Interviewer: A tryptophan in a loop between two helices marks this site on the target, a DUF6973 domain-containing protein from Bacillus. The binder is an antibody Fv, numbered sequentially along each chain.

Target: MNMAKAYYPSSTHNGKGDAFRHSYWNALMCKSIGCSNAKIVADNHERYNPGPQKEHDMDYYNNQKGRDMYQWRVHNGWSVSPQAMADNLRQDIRNGLLKYISYQYDSNGSLWWTNQ

Starting design: VH: QVQLVQSGAEVVKPGASVKVSCKASGYTFTSYSIHWVRQAPGQGLEWIGSIGPAKGFTNYAQKFQGRATLTVDTSISTAYMELSRLRSDDTAVYYCTRGDVKRRQGLDVWGKGTTVTVSS VL: DIVMTQTPLSLSVTPGQPASISCKSSQSLLDSDGDNYLSWYLQKPGQSPQSLIYKASNRFSGVPDRFSGSGSGTDFTLKISRVEAEDVGVYYCGQNLEPPVTFGSGTKVEIK

Structure prediction before any mutation:
């Protein structure tokens, strides 16, 4: 759970640490309850938590990327251990495959790829 | 009887591309990944990449990213490896081999290899 | 990338004598499912590789029982209890825990 803080200690709310946390949460749920159920849980979490639409868009996207990464590993026969999945998502974030909200150029925030 | 039958030897010039085929038989093609491994003369085994059985998810070794393209045609149970911008050090035997994704038993069946010679 | 280190690079064996090949990985190959994702391959002269051992210690069908694999984590061994002439070739270890798949540099086994 605190992996996001360990990996992204300077990340702010809606930053790269949040991208990691949402995607990793979904990958772990795929492993424990299956990706169909994981999607239902994650979508319900977004539906019942009020917030700006761009935060929901970010979270829906990153949640799906976590589930996609899990399925990719299973489909190719790679490990789905918690550490292997965390390492994969850190690489995905470095490669810009997830999204976060940056306030650097817009005080209201804007969606950015995680390699930006 | 599980078989991987590869296309014949190729002689190509530097800068060209080559596309090697690997036709599978004797098993459910979409239940196994196809991996590509090459061996330069007198050298060891070097993994190029793999393509997953159902959704076509690819993996490439970093050295081949951007030059290698792996595809499958499930209607004829055939996998393909295309390598572009060939150099003399791409001269090697190229093997296809299959990987069990459910039991994860590694690379269990190998093709006989396709010799690719890059010659000016 | 997981680096695979094989020793020795070559081995000359009297027929009927045992042989032992070591393979070490730069990271543990033991997965959370309890299996070690280490395989052994033999490439006989002029042939493609053939698979001998999967998950460190399991022989593929048709592989003689004189071949045995052992080890866990980062240290693995292939043993041939009595080397025969047909066992000549280059032996490779390889890991399939994480992409990219990586192989040892090979151990050439010859009859003296």
């Amino acid at each position: 759970m605190n992996m996001a803080k360990a990996y992204y200690p300077s990340s702010t709310h809606n930053g790269k640490g949040d991208a990691f946390r949402h995607s990793y949460w979904n990958a772990l749920m795929c492993k424990s309850i299956g990706c169909s159920n994981a999607k239902i849980v994650a979508d319900n979490h977004e539906r019942y938590n009020p917030g700006p639409q761009k935060e929901h868009d970010m979270d829906y996207y990153n949640n799906q990327k976590g589930r996609d990464m899990y399925q990719w590993r299973v489909h190719n026969g790679w490990s789905v251990s918690p550490q292997a999945m965390a390492d994969n998502l850190r690489q995905d974030i470095r490669n810009g495959l997830l999204k976060y909200i940056s306030y650097q150029y817009d005080s209201n925030g804007s969606l950015w790829w995680t390699n930006q | 009887q599980v078989q991987l039958v590869q296309s014949g030897a190729e002689v190509v010039k530097p800068g060209a591309s080559v596309k090697v085929s690997c036709k599978a038989s004797g098993y459910t093609f979409t239940s196994y990944s196809i991996h590509w491994v090459r061996q330069a003369p007198g050298q060891g085994l070097e993994w190029i990449g793999s393509i997953g059985p159902a959704k076509g998810f690819t993996n490439y070794a970093q050295k081949f990213q951007g030059r290698a393209t792996l595809t499958v045609d499930t209607s004829i149970s055939t996998a393909y490896m295309e390598l572009s911008r060939l150099r003399s050090d791409d001269t090697a035997v190229y093997y296809c081999t299959r990987g069990d994704v459910k039991r994860r038993q590694g690379l269990d069946v190998w093709g006989k290899g396709t010799t690719v010679t890059v010659s000016s | 990338d997981i680096v695979m280190t094989q020793t020795p690079l070559s081995l000359s064996v009297t027929p009927g004598q045992p042989a032992s090949i070591s393979c070490k990985s730069s990271q543990s190959l033991l997965d959370s499912d309890g299996d070690n994702y280490l395989s052994w391959y033999l490439q006989k002269p002029g042939q493609s590789p053939q698979s001998l051992i999967y998950k460190a210690s399991n022989r593929f069908s048709g592989v003689p029982d004189r071949f045995s694999g052992s080890g866990s984590g980062t240290d693995f061994t292939l043993k041939i209890s009595r080397v025969e002439a047909e066992d000549v070739g280059v032996y490779y270890c390889g890991q399939n825990l994480e992409p990219p798949v990586t192989f040892g540099s090979g151990t050439k086994v010859e009859i003296k």

What kind of evidence do we have?

Designer: Every structure and outcome here is computed, and none is measured. That tryptophan is Trp78, and I'll call the best design so far the template.

Interviewer: Following VH G99N and VL P99G, how does the mutant compare with the start?

Designer: It is predicted to bind better and becomes the template. In CDR-H3, VH Asn99 grazes target Asn76 and Gly77, where glycine had no steady contact. In CDR-L3, VL Gly99 gives up most of proline's packing on Trp78, while VL Leu97 gains a backbone hydrogen bond with target Ser79. Neither change can be credited alone.

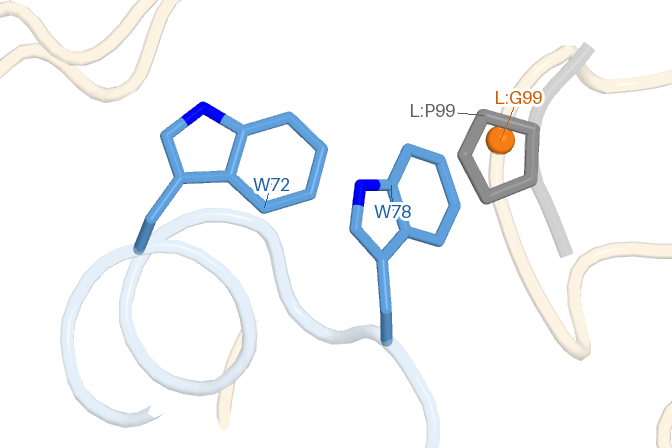
VL P99G beside target Trp72 and Trp78, with the old side chain gray, the new one orange and the target's residues blue. Only one of the repeated predictions is pictured each time, with dashes for its possible hydrogen bonds; the text follows the consensus of the predictions, so the two can differ.

Interviewer: What do VL N96T and L97Y mean for target engagement?

Designer: Probably weaker engagement. VL Thr96 rests on Trp78, which asparagine only brushed, and VL Tyr97 adds contacts with target Arg73 and Ala84. However, VH Lys55 leaves target His75, and VH Val101 leaves Asn76 and Gly77. Those losses may outweigh the gains.

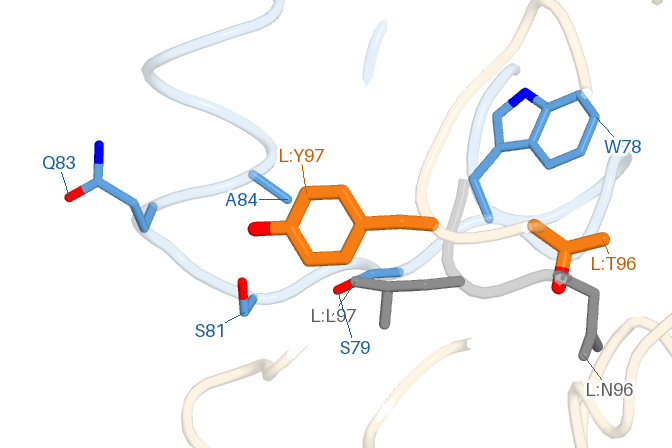
VL L97Y and N96T near target Trp78, Ser79 and Ala84.

Interviewer: What do VH R104Q and VL L97M do to affinity?

Designer: They reduce predicted affinity. In CDR-H3, VH Arg104 lay against Gly77 and hydrogen-bonded to its backbone; the shorter glutamine bonds to Trp78's backbone instead. VL Met97 adds a backbone bond to Arg73, but VH His35 loses its packing on Trp78. Either change could be responsible.

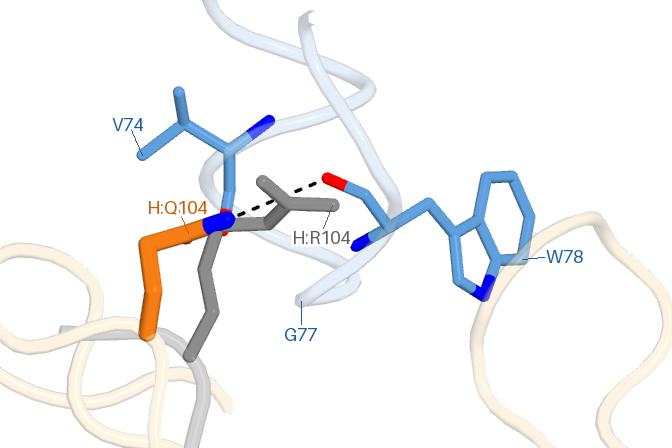
VH R104Q near target Gly77 and Trp78, with the old binder laid onto the new pose.

Interviewer: Do VH N59R and V101Q damage the interface?

Designer: Yes, predicted binding suffers badly. VH Arg59, in CDR-H2, stays against target Trp72 and adds a salt bridge with target Asp92. VH Gln101 bonds to His75's backbone but loses valine's fit against Gly77, and VL Asp31 stops packing on Ser79. New polar contacts may not repay the cost of shedding water.

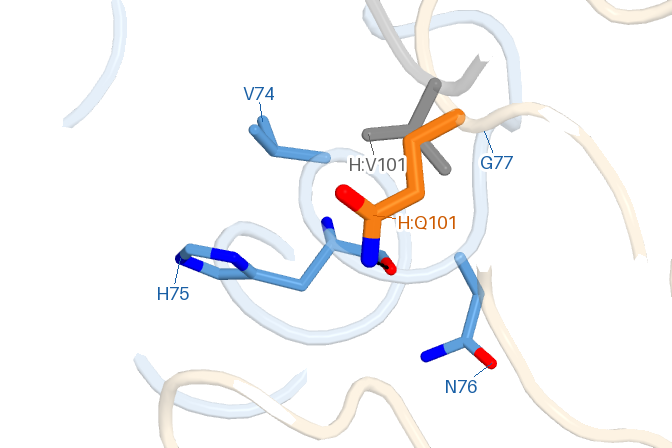
VH V101Q beside target His75, Asn76 and Gly77.

Interviewer: How does VL V101S compare with the template?

Designer: It is predicted to bind far worse. This CDR-L3 valine sits against Trp78, which serine hardly reaches. The indole ring seems to need a nonpolar partner here.

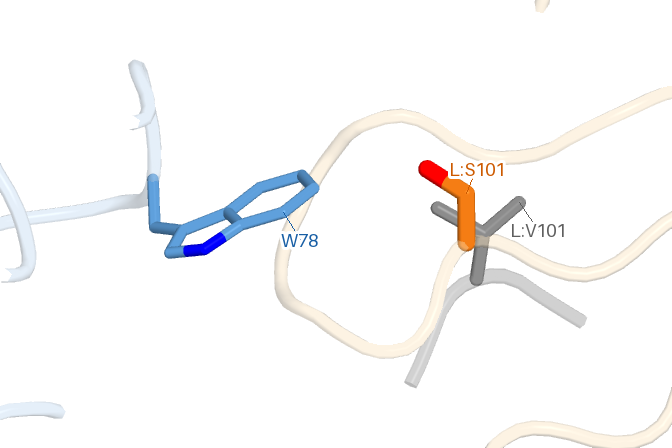
VL V101S beside target Trp78.

Interviewer: What follows from VL N96H?

Designer: Probably much weaker engagement. Asparagine lightly touched Gly77 and Trp78, and the mutant has no reliable placement on the target. A ring may crowd this spot, but there are no new contacts to confirm that.

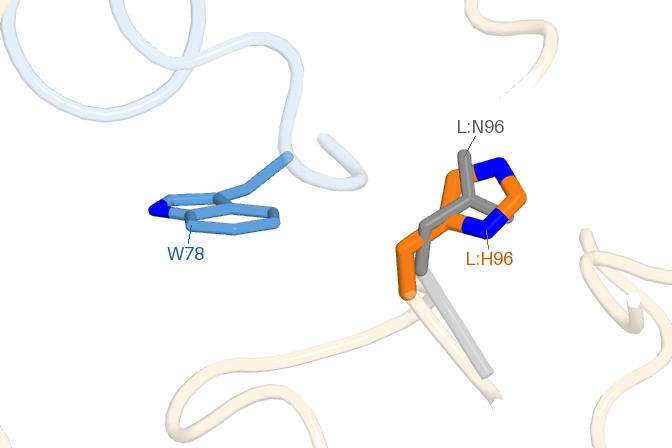
VL N96H near target Trp78, laid onto the template's pose.

Interviewer: Where do VH S33D and F57E leave affinity?

Designer: Far lower, by prediction, with the binding position uncertain. VH Ser33 in CDR-H1 skimmed Asn76, while VH Phe57 in CDR-H2 covered target Gln71, Trp72 and His75. Losing that ring and bringing two negative charges to the helix could both be costly.

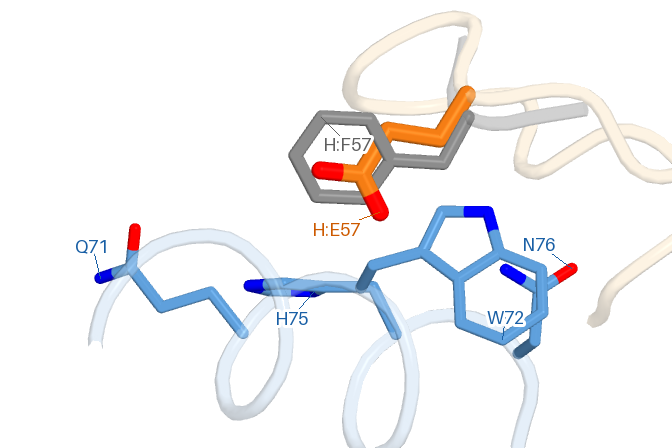
VH F57E near target Gln71, Trp72 and His75, laid onto the template's pose.

Interviewer: Does VH R104G harm binding?

Designer: Yes, it likely suffers greatly, and no dependable complex emerges. Glycine removes the side chain that reached Gly77, and it may also loosen CDR-H3.

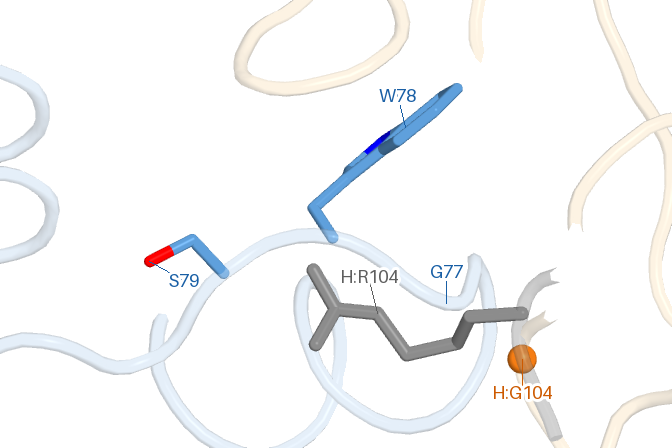
VH R104G near target Gly77 and Trp78, laid onto the template's pose.

Interviewer: How does the binder fare with VL G99Q?

Designer: It is expected to bind worse. Glutamine makes fuller contact with Trp78 than glycine did, but VL Asp31 and Leu97 lose their packing on Ser79, and Leu97 its backbone bond too. Filling this space with glutamine seems to unsettle the neighbors.

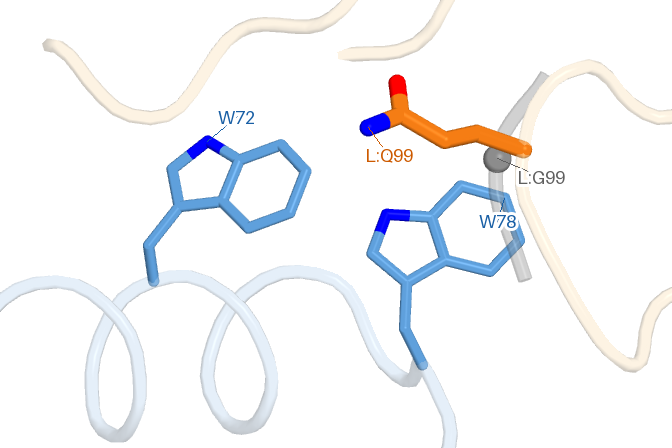
VL G99Q beside target Trp72 and Trp78.

Interviewer: What is the consequence of VH R104F?

Designer: Probably much weaker engagement, with no trustworthy pose. Phenylalanine offers bulk but cannot hydrogen-bond as arginine did. Taken with glutamine and glycine, this suggests that the loop's exposed backbone prefers a long, flexible donor.

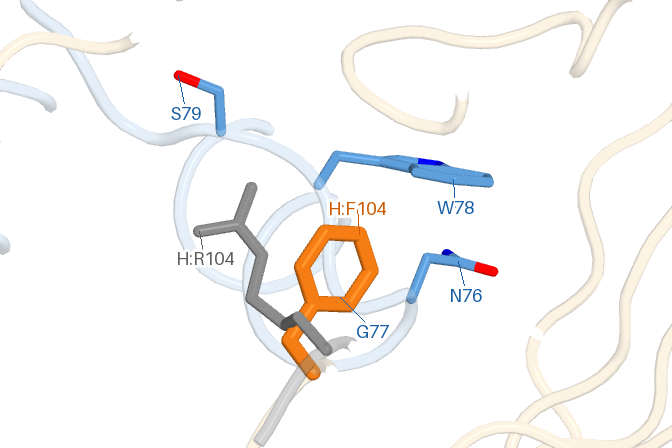
VH R104F near target Gly77 and Trp78, laid onto the template's pose.

Interviewer: What do VH D100P, VL L97Y and VL G99P do to affinity?

Designer: They raise predicted affinity, and all three enter the template. VL Tyr97 trades leucine's Ser79 contacts for a backbone bond to Arg73, packing on target Ala84 and Asp87, and a hydrogen bond to Asp87. The restored VL Pro99 lies against Trp78 and bonds through its backbone to target Gln91. VH Pro100 just brushes Gly77, where aspartate had no lasting contact, and may stiffen CDR-H3.

These gains apparently outweigh losing VH Arg104's bond to Gly77 and VL Glu98's salt bridge with Arg73. The same tyrosine appeared in a weaker mutant earlier, so its surroundings seem to matter.

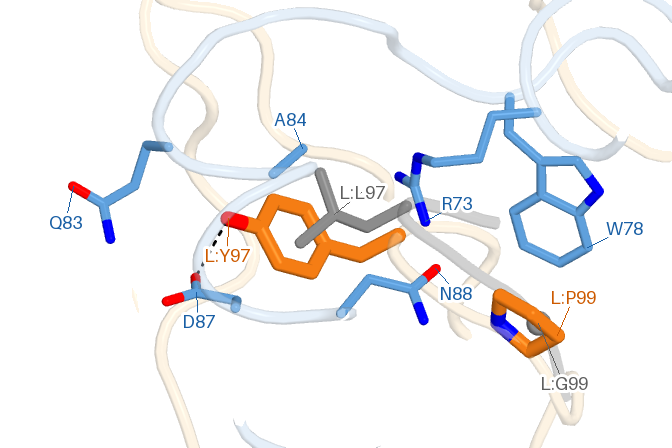
VL L97Y and G99P near target Arg73, Trp78 and Asp87, with the old binder laid onto the new pose.

Interviewer: Does VL E98L hurt the interface?

Designer: No, it likely benefits binding, and the template takes it on. Glutamate hydrogen-bonded to Gln91, whereas leucine nestles against target Asp87, Asn88 and Gln91. It probably covers their carbon atoms while removing a negative charge near Asp87.

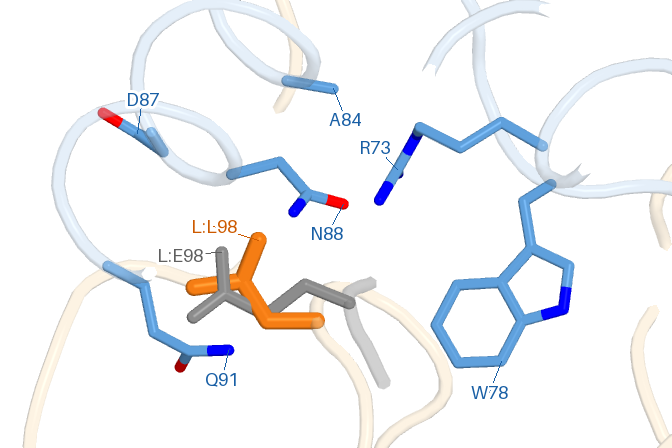
VL E98L beside target Asp87, Asn88 and Gln91.

Interviewer: How do VH S33A and VL D31Y compare?

Designer: That mutant is predicted to bind far worse. VH Ala33 still touches Asn76 but lacks the hydroxyl that bonded to its backbone. In CDR-L1, VL Tyr31 reaches Arg73 and Ala84, giving up aspartate's bond to Ser79 and its contact with target Ser81. VH Asn99 also loses a bond to Gly77's backbone. Small polar side chains may suit these spots better.

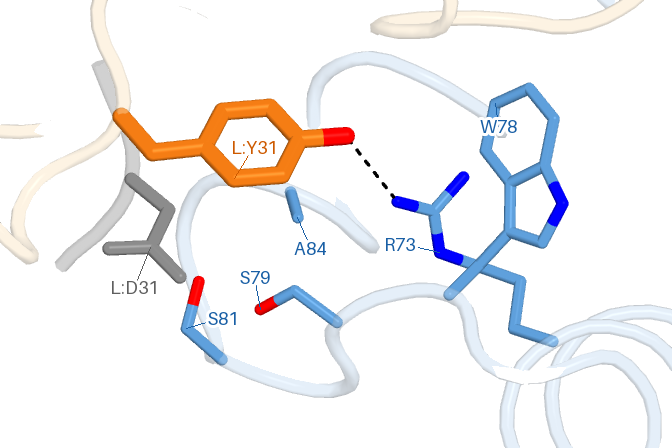
VL D31Y near target Arg73, Ser79 and Ala84.

Interviewer: What should we expect from VL N96S and Y97M?

Designer: Probably weaker engagement. VL Ser96 keeps asparagine's contact with Trp78. VL Met97 retains the Arg73 and Ala84 contacts but, with no ring or hydroxyl, loses Asp87. VL Asp31 also stops packing on Ser79 and Ser81. The two changes' shares cannot be separated.

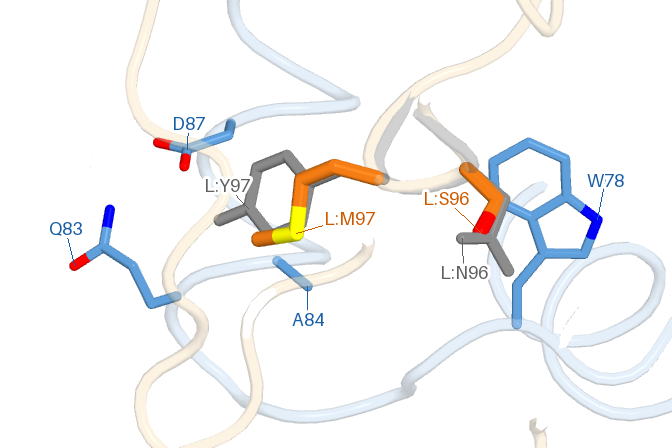
VL Y97M and N96S near target Trp78, Ala84 and Asp87.

Interviewer: How does affinity respond to VH G52I and VL D31H?

Designer: It falls sharply in the prediction, and the placement becomes unreliable. VH Gly52 in CDR-H2 bonded to Asn76 through its backbone, a close approach that isoleucine could obstruct. Histidine could also disturb VL Asp31's hold on Ser79 and Ser81.

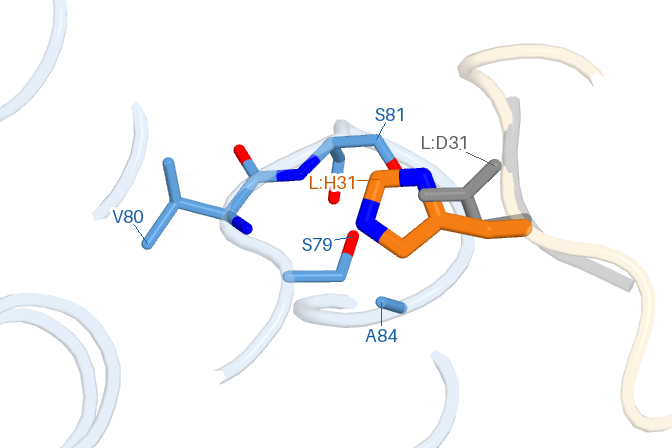
VL D31H near target Ser79 and Ser81, laid onto the template's pose.

Interviewer: Do VH H35Y, VH F57L and VL Y97N damage the interface?

Designer: Yes, predicted binding suffers severely. VH Tyr35 in CDR-H1 retains little of histidine's contact with Trp78. VH Leu57 keeps Gln71 and His75 but loses Trp72 and a backbone bond to Asn76. VL Asn97 abandons Arg73, Ala84 and Asp87, merely grazing Trp78. Contacts thin across the site, and no single change can be blamed.

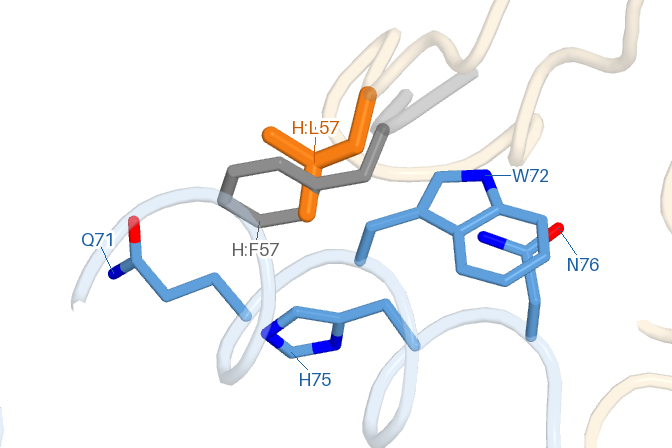
VH F57L beside target Gln71, Trp72 and His75.

Interviewer: Which design comes out best overall?

Designer: The one carrying VH G99N and D100P with VL L97Y and E98L, and with VL Pro99 back as it began. It is predicted to bind far better than the start, with a confidently modelled interface.

Its sequence: VH: QVQLVQSGAEVVKPGASVKVSCKASGYTFTSYSIHWVRQAPGQGLEWIGSIGPAKGFTNYAQKFQGRATLTVDTSISTAYMELSRLRSDDTAVYYCTRNPVKRRQGLDVWGKGTTVTVSS VL: DIVMTQTPLSLSVTPGQPASISCKSSQSLLDSDGDNYLSWYLQKPGQSPQSLIYKASNRFSGVPDRFSGSGSGTDFTLKISRVEAEDVGVYYCGQNYLPPVTFGSGTKVEIK

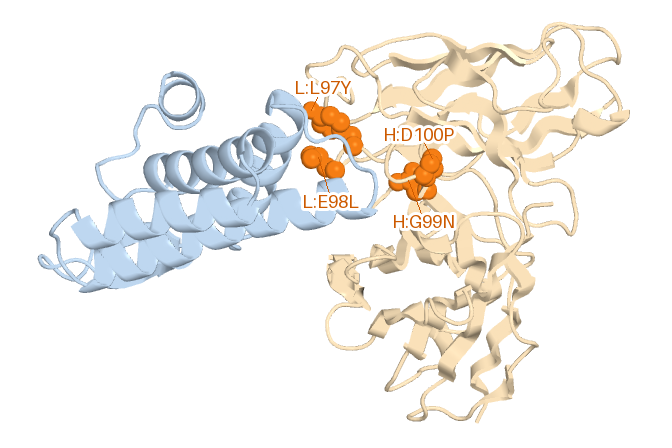
The whole final complex, with the target pale blue, the binder pale orange and side chains that differ from the start as orange spheres.

Interviewer: So what does this target want from a binder?

Designer: The predictions favor surrounding Trp78 with VL Val101, Pro99 and Asn96 and VH His35. Along the first helix they favor an aromatic VH Phe57 over Trp72 and His75, with a compact, nonpolar VH Val101 nearby. Asn76 and the loop backbone suit small residues and hydrogen-bond partners, namely VH Ser33, Gly52 and Asn99, plus the long reach of VH Arg104. Ser79 suits VL Asp31, while the second helix takes VL Tyr97's ring and hydroxyl and a nonpolar VL Leu98.

They disfavor serine at VL position 101 and replacing VH Arg104 or VL Asn96. Less certainly, since those changes come in combination, they argue against bulk at VH position 52, rings at VL position 31 and acids facing the first helix.